Substitutions in a minibinder against a CDGSH iron-binding protein

The target is an iron-binding zinc finger CDGSH type domain-containing protein from Cnidaria.

Target sequence: MKVFHYCDATVIAAKEPFQVELVEGKKYSWCKCGLSKKQPFCDGRHKVTQIKPVRFVAEVTSSEIFLCGCKQTGSPPFCDGTHATEKVQCANL

Starting binder sequence: SYSYKYLMRLVRKMRRRGYIVAIYPLPDGRVAVMIMREPRLIAAFSGRQREIINRAAEILLRLQ

This is the structural model for those sequences.
Amino acid sequence: MKVFHYCDATVIAAKEPFQVELVEGKKYSWCKCGLSKKQPFCDGRHKVTQIKPVRFVAEVTSSEIFLCGCKQTGSPPFCDGTHATEKVQCANL
Amino acid sequence: SYSYKYLMRLVRKMRRRGYIVAIYPLPDGRVAVMIMREPRLIAAFSGRQREIINRAAEILLRLQ
Repeated sequence: MKVFHYCDATVIAAKEPFQVELVEGKKYSWCKCGLSKKQPFCDGRHKVTQIKPVRFVAEVTSSEIFLCGCKQTGSPPFCDGTHATEKVQCANL
Repeated sequence: SYSYKYLMRLVRKMRRRGYIVAIYPLPDGRVAVMIMREPRLIAAFSGRQREIINRAAEILLRLQ
């Protein structure tokens, strides 16, 4: 991996979405920067960047939640299929 | 019942109003829909495409 002098680019964390169960009334923080060791959720590592997590509260309990793992989605924090592109699929993780 | 074209017109309208509407085709042929108005995750469900089109349109119409 090359050493960079900046930390404001997202890192592709996975080539597939994360299917999660969310519980009504609970708060969540989706990792946008890609650096979290607890993907798909924030673990505080974003603080070495200017990229903030997406924080939200679930108003429904559902296991039909697909959170972006590649961090390239057009609909953050959710998967929109962008992970299937050649750029994402050919990336070295 | 609603057409796919009608749903997508409604989705574009709601996105302009600040809603996040994600539609993701699952490998098994179902479709997942997730609707958020930051910070509120309003709805998340999956199902057959015809069911999803109707249900998503009904939810978005109520949010107008």

All structures and binding effects here are model predictions, and experiments might show something different.

The first trial changes binder Leu41 to Phe and Ser46 to Lys, both in the third strand. Leu41 rests against target Phe56, Ala58 and Phe78 and forms backbone hydrogen bonds with Val57 and Glu59, while Ser46 hydrogen-bonds to target Glu64. The double mutant should bind far less avidly than the starting sequence, which remains the working design. No reliable bound arrangement emerges. The ring may crowd the leucine's site, or lysine may fail to replace serine's short hydrogen bond.

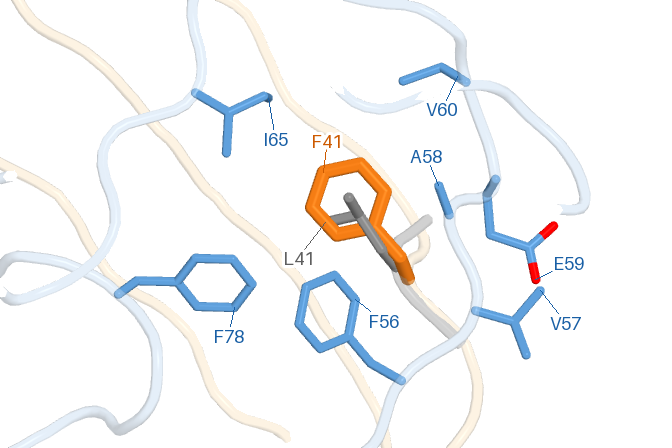
Leu41 to Phe, with the old side chain gray, the new one orange and target residues, including Phe56, Ala58 and Phe78, blue. In every panel, a dashed line is a polar contact in that particular model; some don't hold up in repeat predictions, and the text doesn't count them.

The second trial changes binder Leu41 to Arg alone, beside target Phe56, Ala58 and Phe78. Binding under this substitution is predicted to be severely impaired. The new contacts are uncertain, but burying a charge among nonpolar side chains is usually costly and is the likely cause.

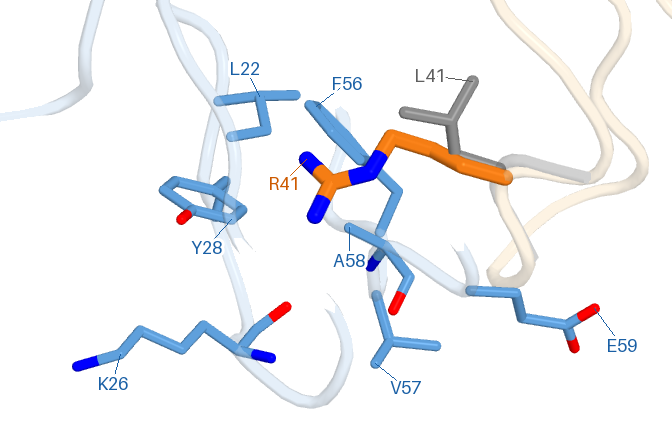
Leu41 to Arg, overlaid on the earlier complex near target Leu22, Phe56 and Ala58.

The third trial changes binder Leu41 to Ser, offering the same nonpolar patch a small hydroxyl group. Placed in the working design, it shifts predicted binding very unfavorably. The binder has no dependable placement. Serine probably leaves the patch uncovered, which suggests that avoiding charge and excess bulk is not enough here.

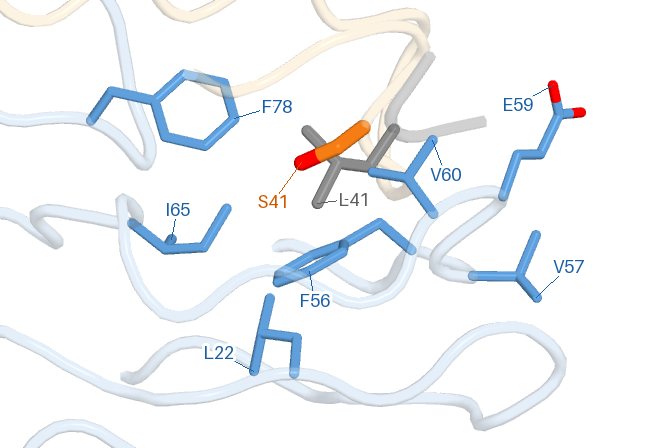
Leu41 to Ser, overlaid near target Phe56, Ile65 and Phe78.

The fourth trial changes binder Glu38 to Asp, in a loop that grazes target Val54 and Arg55. This mutant is expected to bind more avidly, and it becomes the working design. Asp38 retains only a glancing contact with Arg55. The shorter side chain keeps the negative charge and may suit the loop's turn better, though the contacts do not explain the gain.

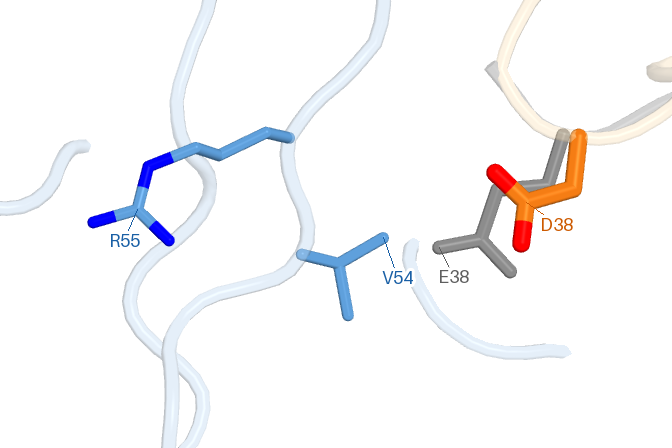
Glu38 to Asp beside target Val54 and Arg55.

The fifth trial combines binder Ile23 to Gln with Leu41 to Gln. Ile23, in the first strand, only brushes target Asp80, whereas Leu41 now lies against target Ile65 as well as Phe56, Ala58 and Phe78. Modelled binding under the pair is greatly impaired, and the complex is poorly defined. Lost nonpolar packing at position 41 would fit the arginine and serine results, although Gln23 may contribute.

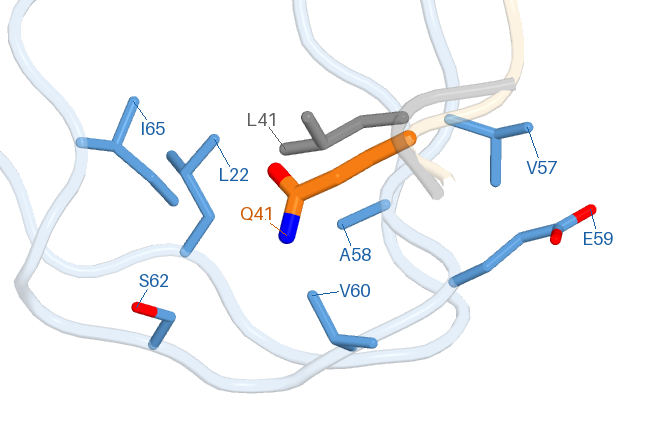
Leu41 to Gln, overlaid near target Ala58, Val60 and Ile65.

The sixth trial changes binder Phe45 to Pro, at a third-strand position in marginal contact with target Glu64. In the working design, this moves computed binding sharply for the worse. No trustworthy contacts can be assigned. Proline lacks an amide hydrogen and restricts the backbone, so it may distort the strand that pairs with the target; losing the ring could also loosen the binder's fold.

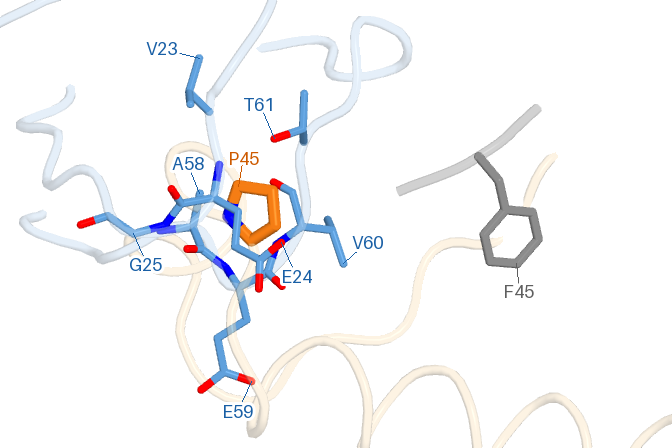
Phe45 to Pro, overlaid near target Glu59, Val60 and Thr61.

The seventh trial changes binder Ile42 to Gly, where the third strand skims target Glu59 and Val60. The mutant is predicted to bind much less avidly than the working design, and its position on the target is unresolved. Since little direct contact is at stake, the likelier cause is that flexible glycine destabilizes the strand or removes packing within the binder.

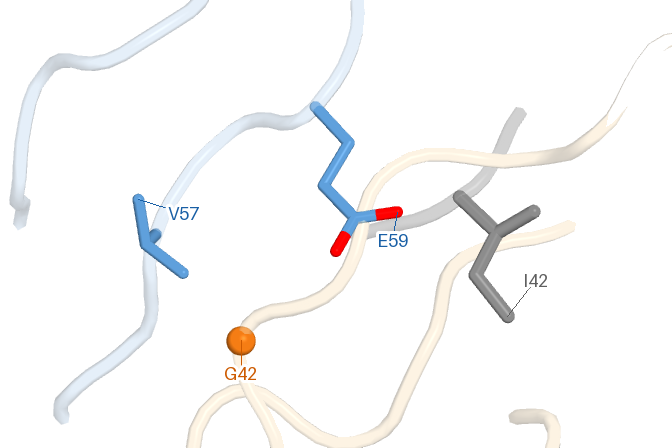
Ile42 to Gly, overlaid near target Val57 and Glu59.

The eighth trial changes binder Met34 to Ala and Pro39 to Gly. Met34 reaches from the second strand to target Ile65, Phe66 and Phe78, and the loop residue Pro39 shares a backbone hydrogen bond with target Val57. Predicted binding under these substitutions is heavily impaired. Ala34 reaches only Phe78, while Gly39 keeps the hydrogen bond. Elsewhere, binder Tyr24 loses target Phe66, and binder Leu41 trades target Phe56 and Ala58 for Val60. A central cavity, a looser loop or both may let the binder slip.

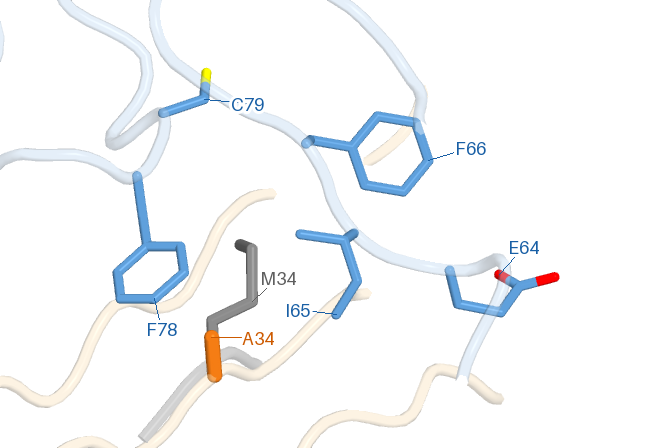
Met34 to Ala beside target Ile65, Phe66 and Phe78.

The ninth trial changes binder Ala44 to Asn. This third-strand alanine sits against target Ile65, and its backbone hydrogen-bonds to target Ser62. Introduced into the working design, the substitution gives a large unfavorable shift in predicted binding. No clear binding mode remains. The chains probably pass too closely here to admit a larger, polar side chain.

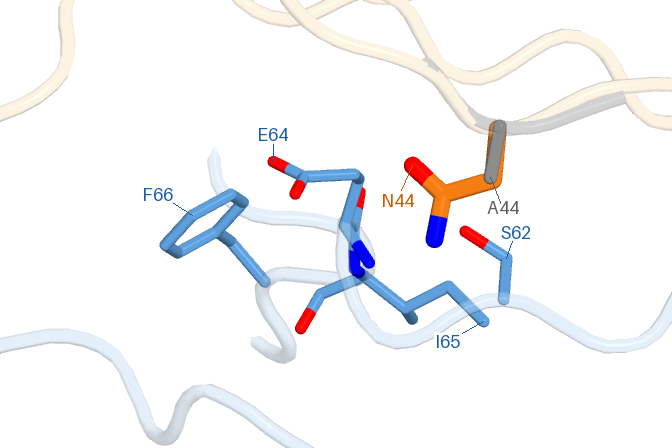
Ala44 to Asn, overlaid near target Ser62, Glu64 and Ile65.

The tenth trial changes binder Pro25 to Arg and Ile42 to Leu. Pro25, in the first strand, has no lasting contact with the target, and Ile42 lightly touches target Glu59 and Val60. The double mutant is expected to bind more avidly and becomes the working design, retaining Asp38. Arg25 also finds no steady partner, and Leu42 keeps the same light contacts, so the interface offers no direct explanation. Removing proline may regularize the strand, or leucine may pack better within the binder; neither is tested alone.

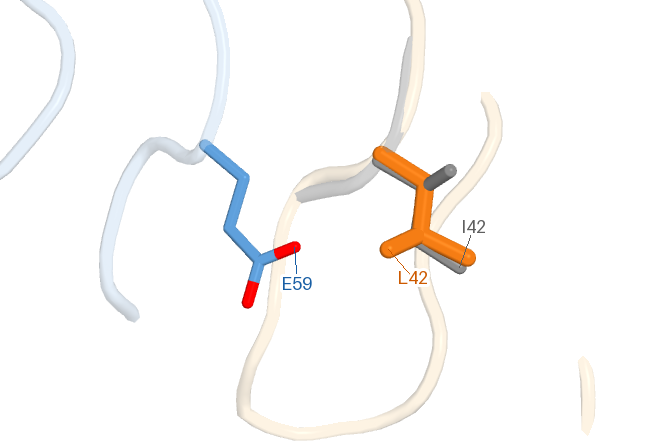
Ile42 to Leu beside target Glu59.

The eleventh trial changes binder Ile23 to Lys, at a position just grazing target Cys79 and Asp80. Binding under this substitution is computed to be severely impaired. The complex is too uncertain to show any salt bridge to Asp80. Isoleucine may matter mainly as a nonpolar, strand-favoring support for the binder's sheet, a role that lysine and the earlier glutamine would fill poorly.

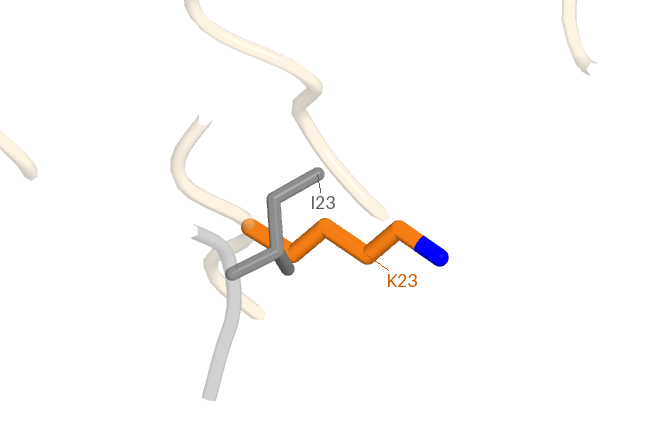
Ile23 to Lys, overlaid on the earlier complex, with no target residue near enough to draw.

The twelfth trial changes binder Tyr24 to Ile and Leu42 to Thr. From the first strand, Tyr24 contacts target Pro17, Phe66, Cys79, Gly81 and His83, while Leu42 brushes target Glu59 and Val60. Placed in the working design, the pair shifts predicted binding strongly for the worse, leaving no credible bound arrangement. Isoleucine probably cannot span the surface that the ring covers, though threonine could also weaken nonpolar packing around position 42.

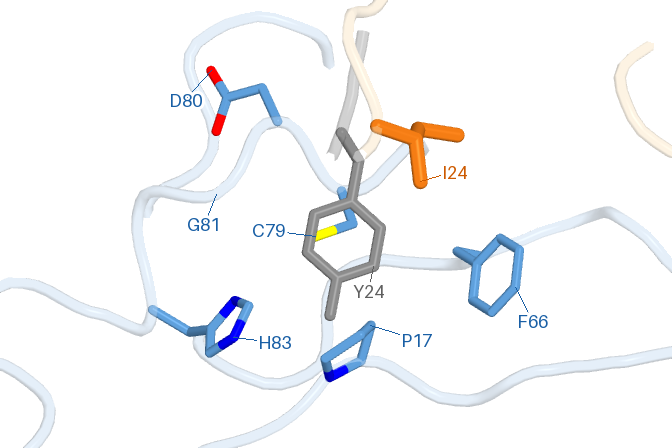
Tyr24 to Ile, overlaid near target Pro17, Phe66 and His83.

The thirteenth trial changes binder Tyr24 to Trp and Met36 to Ala. The tyrosine occupies the site around target Phe66 and His83, and Met36, in the second strand, lies against target Phe56 and Phe78. This mutant is predicted to bind far less avidly than the working design. Its contacts cannot be established. Tryptophan may be too large for the site, alanine may leave Phe56 and Phe78 partly exposed, or both.

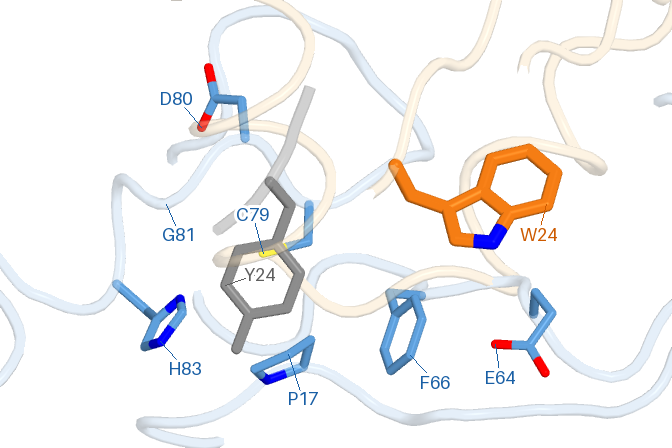
Tyr24 to Trp, overlaid near target Pro17, Phe66, Cys79 and His83.

The fourteenth trial changes binder Ala22 to Leu and Pro39 to Gly. Ala22, in the first strand, meets target Phe78, and Pro39 makes its backbone hydrogen bond with target Val57. Modelled binding under the pair is greatly impaired, with no settled placement of the binder. Leucine may push the sheet away from Phe78, but Gly39 also appears in the eighth trial, so added loop flexibility is plausible too.

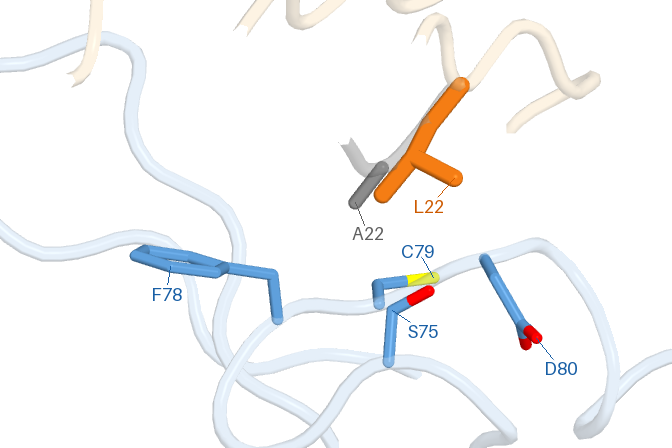
Ala22 to Leu beside target Ser75, Phe78 and Cys79.

The fifteenth trial changes binder Leu41 to Phe and Ala44 to Tyr. Both old residues touch target Ile65, and both hydrogen-bond to the target through their backbones. Added to the working design, the substitutions shift computed binding very unfavorably. The resulting geometry is unreliable. Two new rings probably crowd the closely fitted third strand, although their separate effects are unknown.

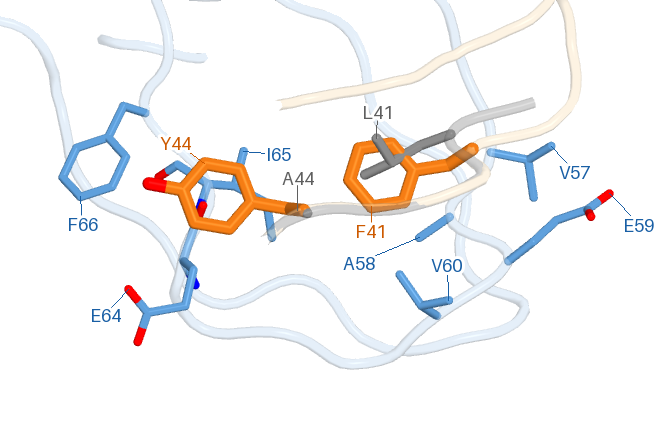
Leu41 to Phe and Ala44 to Tyr, overlaid near target Ala58, Glu59, Ile65 and Phe66.

The sixteenth trial changes binder Arg40 to Lys and Ala44 to Leu. Arg40, in the third strand, lies along target Glu59 and forms a salt bridge with it, while Ala44 abuts target Ile65. The mutant is expected to bind much less avidly than the working design, and no convincing complex results. Lysine keeps the charge, so crowding at position 44 is the likelier cause and agrees with the asparagine result, but a cost from losing arginine cannot be excluded.

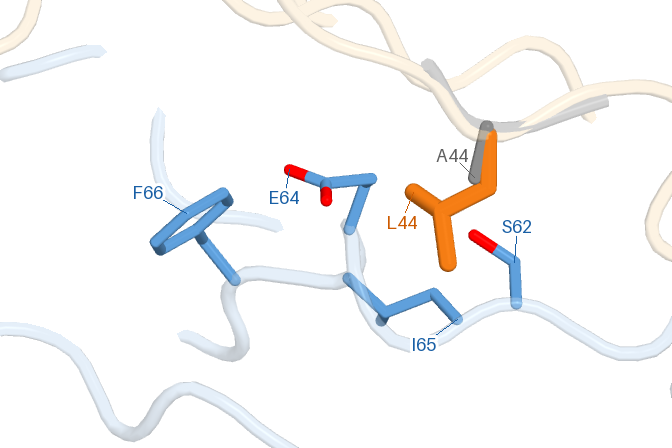
Ala44 to Leu, overlaid near target Ser62, Ile65 and Phe66.

The best design overall comes from the tenth trial and carries Pro25 to Arg, Glu38 to Asp and Ile42 to Leu. It is predicted to bind far better than the starting binder, with a confidently modelled interface whose main contacts are nearly unchanged.

Final binder sequence: SYSYKYLMRLVRKMRRRGYIVAIYRLPDGRVAVMIMRDPRLLAAFSGRQREIINRAAEILLRLQ

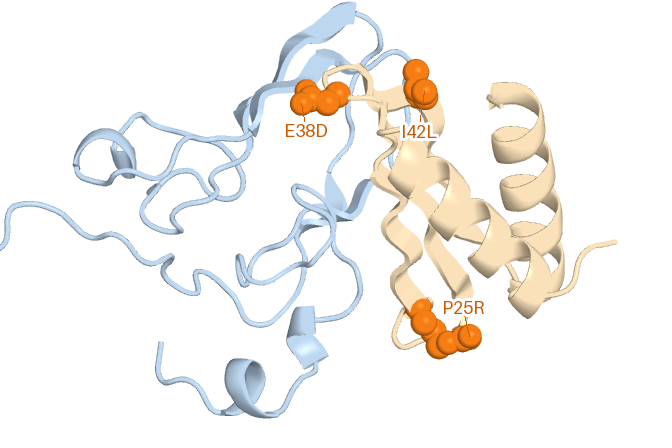
The whole final complex, with the target pale blue, the binder pale orange and the side chains that differ from the start as orange spheres.

The predictions favor a binder that pairs a strand with the target's backbone and lays a nonpolar sheet face over target Phe56, Ile65, Phe66 and Phe78. Binder Pro39, Leu41 and Ala44 supply backbone hydrogen bonds to target Val57, Glu59 and Ser62. The clearest side-chain preferences are for a medium-sized aliphatic residue, leucine, at binder position 41 and a small one, alanine, at 44. Paired substitutions suggest, less firmly, keeping the binder's small Ala22, aromatic Tyr24, long nonpolar Met34 and Met36, and rigid Pro39. Binder Ile20, Leu26 and Ala32 complete the nonpolar face but are untested. At the rim, binder Arg40 complements target Glu59, and binder Arg30 and Ser46 engage target Glu64.

The predictions disfavor charged or polar residues at binder position 41, added bulk at 44, and glycine at 42 or proline at 45 within the pairing strand. Phenylalanine at 41 fares poorly in both combinations tried, though it is never tested alone. Slight contact with the target does not make a position free to change, as binder positions 23, 42 and 45 show. The predicted gains come from substitutions around the edge of the interface that leave its central packing intact.